User: The target is an EexN family lipoprotein from Enterobacterales: MKNYIVLIATFFLSACDSSYSVSDFTGNHELMGKWIIKCQKVTNPSDTIIENCQNLQKAQMQEIDKETDDIIKNMGKKRY
The starting design is a nanobody: EVQLVESGGGLVQAGGSLRLSCVASGINLSRLGVAWYRQPPGNERDWVATIALEVTDYADSVKGRFTVSRDNAKNTLYLQMNSLEPEDTATYYCWDAFDNIWGQGTLVTVSS

Co-folded model of the target and the binder:
Amino acid sequence: MKNYIVLIATFFLSACDSSYSVSDFTGNHELMGKWIIKCQKVTNPSDTIIENCQNLQKAQMQEIDKETDDIIKNMGKKRY
Amino acid sequence: EVQLVESGGGLVQAGGSLRLSCVASGINLSRLGVAWYRQPPGNERDWVATIALEVTDYADSVKGRFTVSRDNAKNTLYLQMNSLEPEDTATYYCWDAFDNIWGQGTLVTVSS
């Protein structure tokens, strides 16, 4: 018997994407940008991709909230 | 209320150039991924280009001819289209994936 059934379980290798946390994304804008693009294109995502795209969304919200807080603290100092 | 408004479409001869604009209000585009899509007459909407932070990406059919860019001070997304071909004829939309908001589109017609 070809133990090809064991080799078919190599689907584990097809899930090559790493897991990323919210802090991984906020700490690396290149990674964040790449995943913003990836999450826009993906169809039928794996569980890992779903989790990464959810953590990305949280990271984006944190960046928006931080920028808003900085603007509020600096109101009246600079006008753009 | 979040709005995206495209402009810059029109009639252009093959080989020509156009620059499309997408002005956002109610959101800040600097932190978000924003994309251009196009819908040729009688066809489905196709991805064209995306800009997200410092990263850009393009559909193979437009690489080298189209350039996506962003002016954060104007909260505006641009699509520079060069070397236009009749196959580029479509309604072009900008898309904010974060809020899932589409613009109304701007028509580009490329004549031979």
How does it sit on the target?

Expert: The structures and outcomes here are all computed predictions, with no experiment to confirm them. Numbering runs sequentially along each chain, without an antibody scheme.

The nanobody lies against target helices. In CDR2, Thr50, Ala52, Leu53 and Val55 cover a largely nonpolar patch around target Met32, Gly33, Ile36 and Ile37, while Asp57 pairs with target Lys41. In CDR1, Asn28 and Arg31 meet an acidic patch, target Glu63 and Glu67. In CDR3, Trp95 and Ala97 rest against target Gln40, and Phe98 against target Gln57, Gln60, Met61 and Ile64.

User: What does Gly33Tyr in the binder's CDR1 do?

Expert: The design ranks worse. The glycine only grazes target Ile36, Gln40 and Gln60, and with tyrosine the nanobody cannot be placed reliably. There may be too little room for a ring.

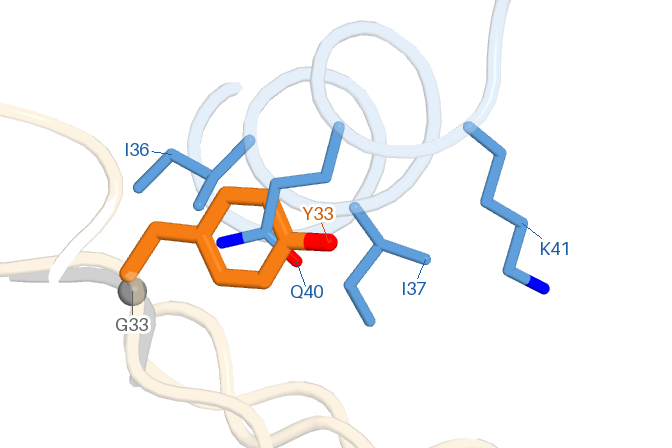
Binder Gly33Tyr is overlaid on the earlier pose, with the old residue gray, the new one orange and target Ile36, Ile37, Gln40 and Lys41 blue. The close-ups each come from a single predicted structure, whose polar contacts are dashed; the text counts only contacts that most of the models share.

User: And Asp57Tyr in CDR2?

Expert: Predicted affinity falls. Asp57 lies against target Ile37 and forms a salt bridge with Lys41, whereas the variant has no dependable pose. Losing the negative charge opposite that lysine is a plausible cause.

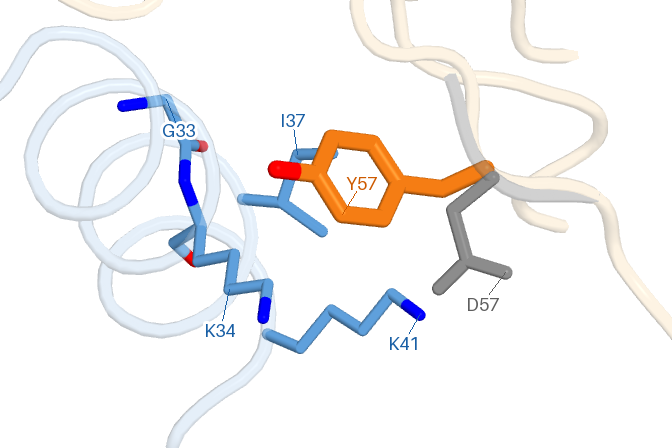
Asp57Tyr is overlaid on the earlier pose beside target Ile37 and Lys41.

User: What about Ala52Val in the same loop?

Expert: It ranks worse than the start. Ala52 fits against target Gly33, Ile36 and Ile37, and valine leaves the docking uncertain. A glycine lets neighbors come very close to its helix, so a branched side chain probably crowds this spot.

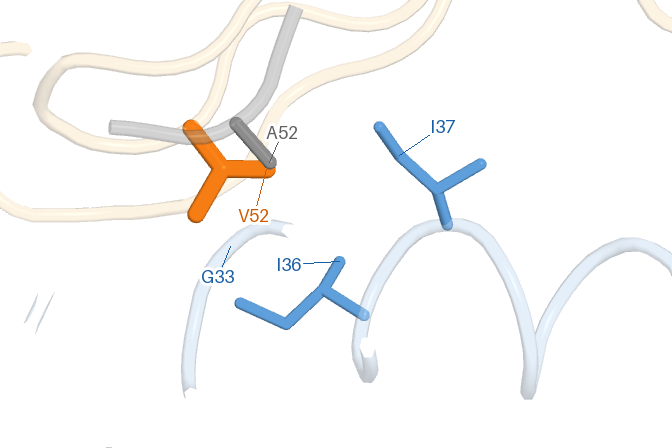
Ala52Val is shown with target Gly33, Ile36 and Ile37.

User: How do Ala35Val in CDR1 and Leu53Gln in CDR2 fare together?

Expert: The pair lowers predicted affinity. Ala35 has no stable target contact, while Leu53 covers target His29, Met32, Gly33 and Ile36. No trustworthy pose emerges after the swaps. Polar glutamine may suit that patch poorly, but the valine could also contribute.

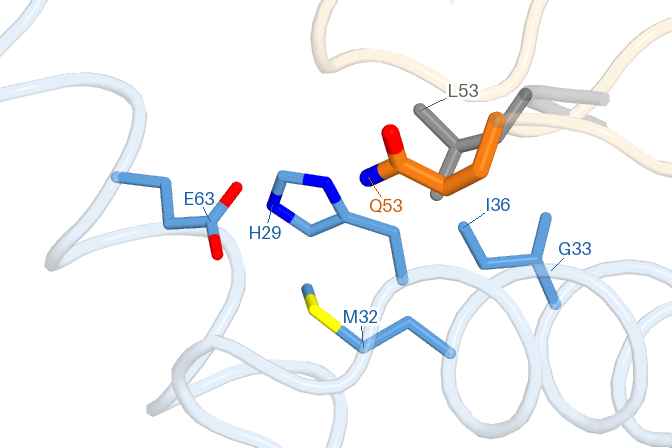
Leu53Gln appears beside target His29, Met32, Gly33 and Ile36.

User: What happens with Thr56Phe in CDR2?

Expert: The ranking is about level, so the start remains the running best. Threonine and phenylalanine both just brush target Ile37, and the ring seems to find no extra surface to cover.

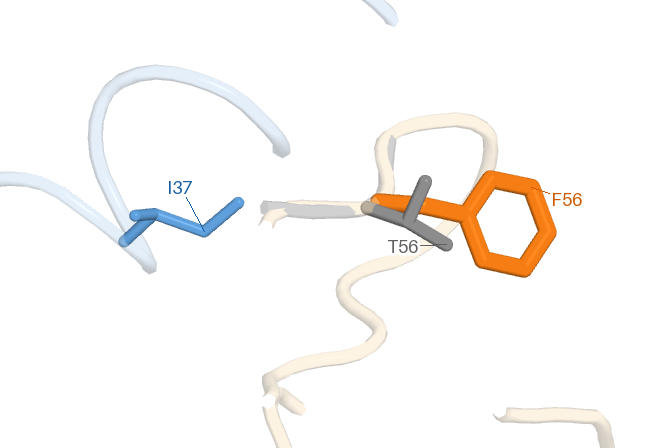
Thr56Phe is shown with target Ile37.

User: And Leu53Gly?

Expert: This design ranks worse. Glycine removes the side chain that lies on target His29, Met32, Gly33 and Ile36, and the complex becomes uncertain. Lost nonpolar contact and a floppier loop are both reasonable explanations.

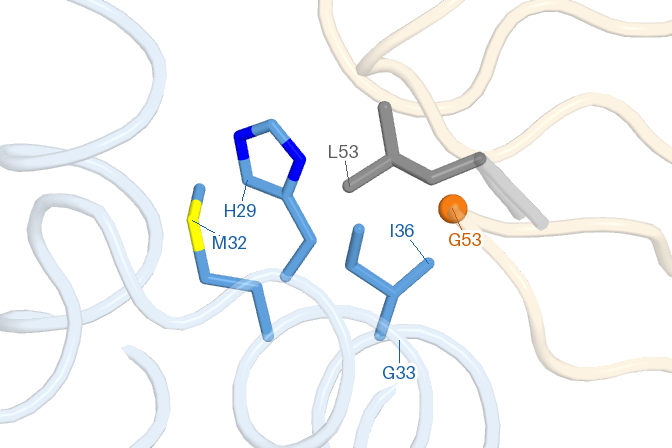
Leu53Gly is drawn with target His29, Met32, Gly33 and Ile36.

User: What about Asn28Arg in CDR1 with Ala97Leu in CDR3?

Expert: Predicted affinity rises, and both swaps enter the running best. Asn28's hydrogen bond to target Glu67 disappears, and arginine finds no lasting partner. Leu97 rests on target Gln40, as alanine does. The pose shifts, bringing binder Leu32 against target Ile36 and Glu63, and binder Val55 against target Glu30. That reseating may explain the gain, though neither swap can be credited alone.

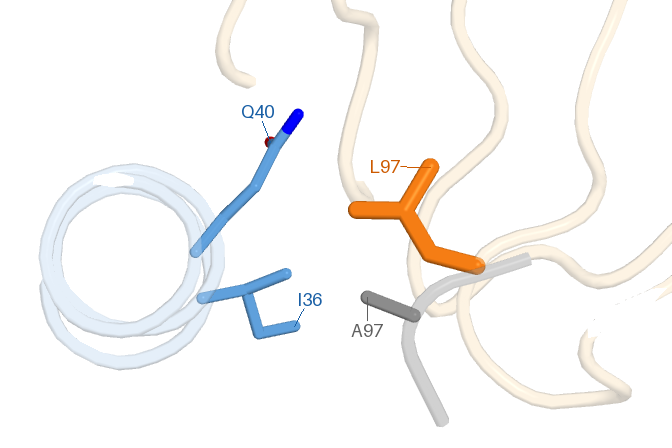
Ala97Leu appears with target Ile36 and Gln40.

User: On that background, what does Leu53Phe do?

Expert: It ranks better and is carried forward. In the shifted pose, Leu53 reaches target His29 and Met32, and phenylalanine extends that contact to Ile36. A broad, flat ring probably spans the patch more fully. Elsewhere, binder Arg28 settles against target Glu67, while binder Leu32 leaves target Ile36, Gln60 and Glu63.

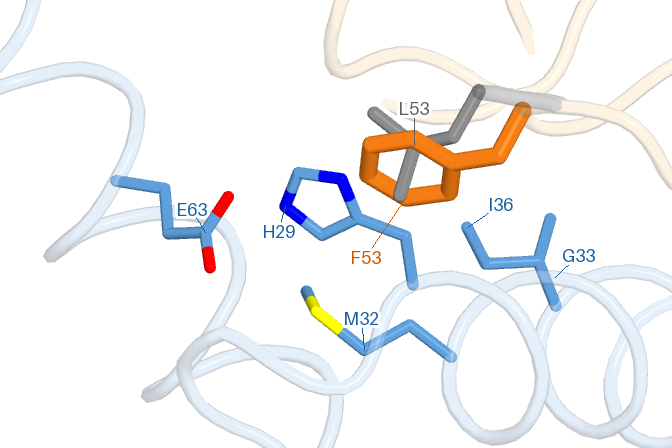
Leu53Phe is shown with target His29, Met32 and Ile36.

User: And Phe53Ser?

Expert: Predicted affinity falls sharply. Where the ring covers target His29, Met32 and Ile36, serine merely skims His29 and Gly33, and is likely too small and polar to replace it. Binder Val55 gains contact with target Glu30, and binder Arg28 loses target Glu67.

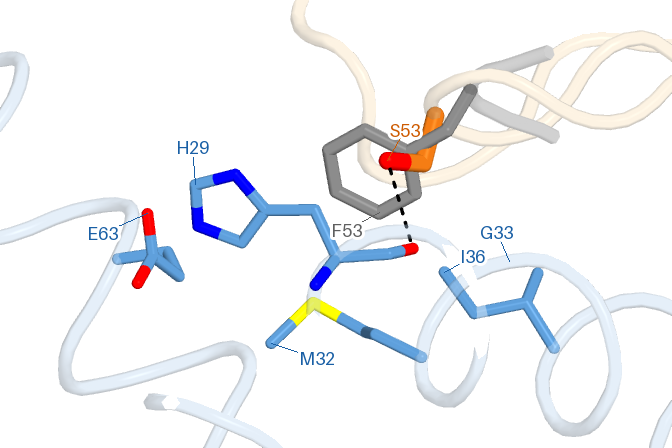
Phe53Ser is drawn beside target His29, Met32, Gly33 and Ile36.

User: How does Ala52Arg compare with the running best?

Expert: It ranks far worse. Alanine tucks against target Gly33 and Ile36, and arginine yields no credible placement. Together with the valine result, this suggests a space that admits only a small side chain.

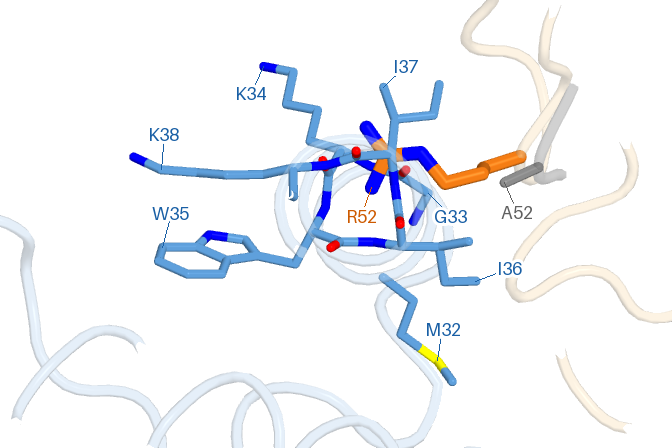
Ala52Arg is overlaid on the earlier pose near target Met32, Gly33, Ile36 and Ile37.

User: What does Leu97Tyr do in CDR3?

Expert: Predicted affinity is essentially unchanged, so leucine stays. Tyrosine keeps the contact with target Gln40, lies against Cys39 and hydrogen-bonds to that cysteine's backbone. Binder Trp95 also regains target Gln40. The contacts do not explain why these additions bring no benefit.

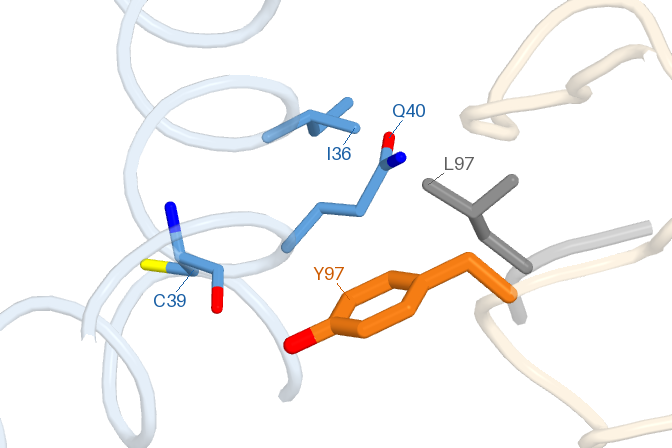
Leu97Tyr appears with target Ile36, Cys39 and Gln40.

User: What about Phe53Gln?

Expert: The design ranks much worse. Glutamine still meets target His29 and Met32, trades Ile36 for Gly33 and hydrogen-bonds to Glu63. Meanwhile, binder Thr50 loses its hydrogen bond to target Gln40. The new polar contact apparently cannot make up for the ring, perhaps because burying an amide costs it favorable interactions with water.

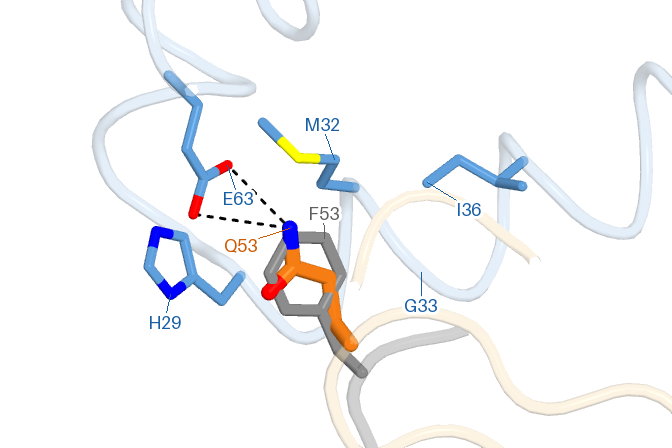
Phe53Gln is shown with target His29, Met32, Gly33, Ile36 and Glu63.

User: And Val55Tyr with Thr56Leu, both in CDR2?

Expert: There is a large fall in predicted affinity. Val55 sits on target Gly33, Lys34 and Ile37, and tyrosine exchanges Ile37 for Glu30. Position 56 only grazes target Ile37 either way. Binder Thr50 also loses that isoleucine, and binder Arg31 loses its salt bridge to target Glu63. Since position 56 tolerates phenylalanine in the starting design, the bulky tyrosine is the likelier cause, but it is not tested alone.

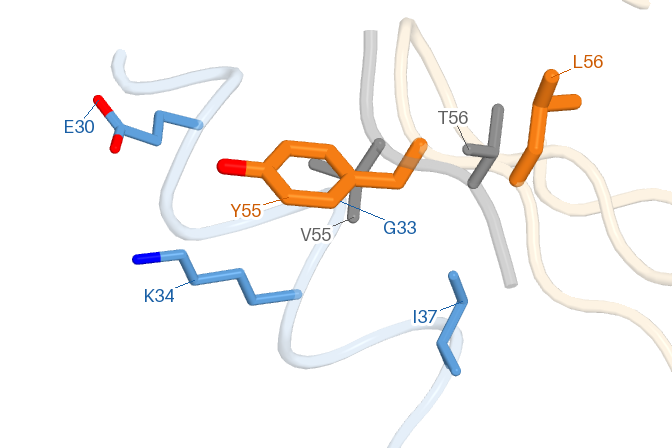
Val55Tyr and Thr56Leu are drawn with target Glu30, Gly33, Lys34 and Ile37.

User: What follows from Arg31Lys and Val34Ala in CDR1?

Expert: Together they rank worse. Lysine keeps the salt bridge to target Glu63 but lacks arginine's packing against it. Binder position 34 has no consistent target contact before or after. The cost could come from losing arginine's flat guanidinium group, or from alanine supporting the nanobody's fold less well.

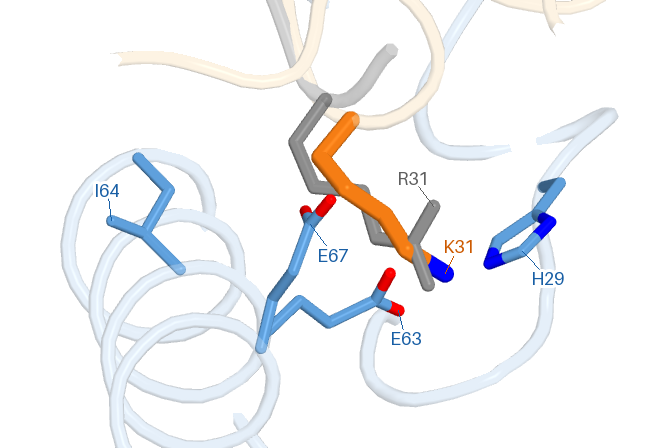
Arg31Lys appears with target His29, Glu63, Ile64 and Glu67.

User: How about Asp99Tyr in CDR3?

Expert: This one ranks better and becomes the running best. Aspartate has no regular partner on the target, and tyrosine only lightly touches target Ile64, while binder Arg28 loses target Glu67. Those contacts hardly explain the gain. Removing a negative charge near an acidic stretch of the target might help.

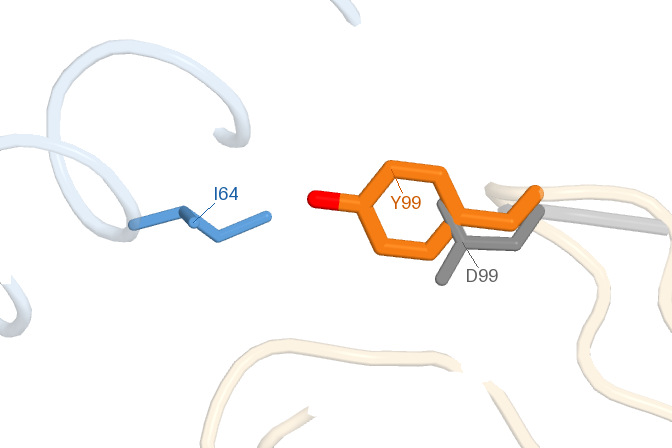
Asp99Tyr is shown beside target Ile64.

User: And Arg31Lys combined with Phe53Leu?

Expert: Predicted affinity falls steeply. Here Arg31 lies against target Glu63 and Ile64, with a salt bridge to Glu63 and a backbone hydrogen bond to Gln60, and lysine holds none of these. Leu53 keeps target His29 and Met32 but gives up Ile36. Binder Ser30 and Phe98 lose target Glu67 and Gln57, respectively, although binder Leu32, Ala52 and Val55 gain target Ile36, Ile37 and Glu30. Leucine already ranks below phenylalanine on its own, and lysine may add to the loss.

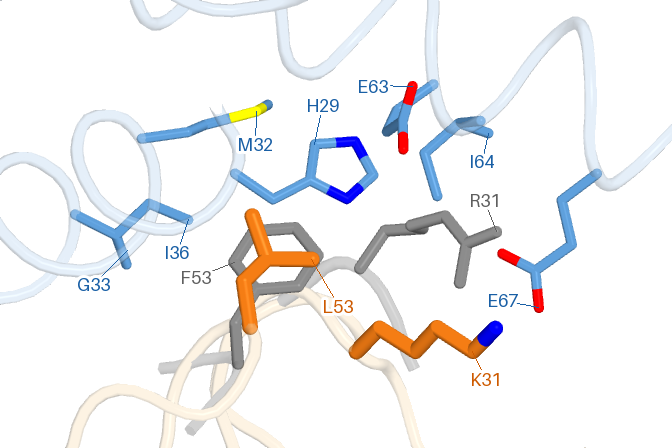
Phe53Leu and Arg31Lys are drawn with target His29, Met32, Ile36, Glu63 and Ile64.

User: Which design is best overall?

Expert: The one carrying Asn28Arg, Leu53Phe, Ala97Leu and Asp99Tyr. It ranks far better than the start, and its interface is predicted with confidence.
Its sequence is: EVQLVESGGGLVQAGGSLRLSCVASGIRLSRLGVAWYRQPPGNERDWVATIAFEVTDYADSVKGRFTVSRDNAKNTLYLQMNSLEPEDTATYYCWDLFYNIWGQGTLVTVSS

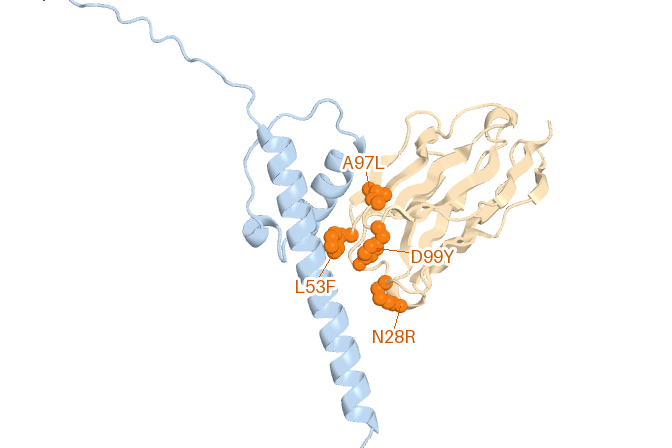
The final complex shows the target in pale blue and the binder in pale orange, with side chains that differ from the start as orange spheres.

User: What does this target want from a binder?

Expert: The predictions favor a close, nonpolar fit from CDR2. That means an aromatic ring at binder position 53 over target His29, Met32 and Ile36, a small alanine at 52 against target Gly33 and Ile36, and probably a compact valine at 55 on target Gly33, Lys34 and Ile37.

Polar partners surround this patch: binder Asp57 with target Lys41, binder Thr50 with target Gln40, and binder Arg31 and Ser30 with target Glu63 and Glu67. Larger nonpolar side chains complete the interface, with binder Trp47 on target Lys41, Leu97 on target Gln40, and Phe98 on target Gln57, Gln60, Met61 and Ile64. At the edge, tyrosine is favored over aspartate at binder position 99.

The predictions argue against bulk at binder positions 33 and 52, small or polar residues at 53, and tyrosine in place of the charge at 57. Lysine at 31 and tyrosine at 55 also look unfavorable, though that evidence comes only from paired swaps.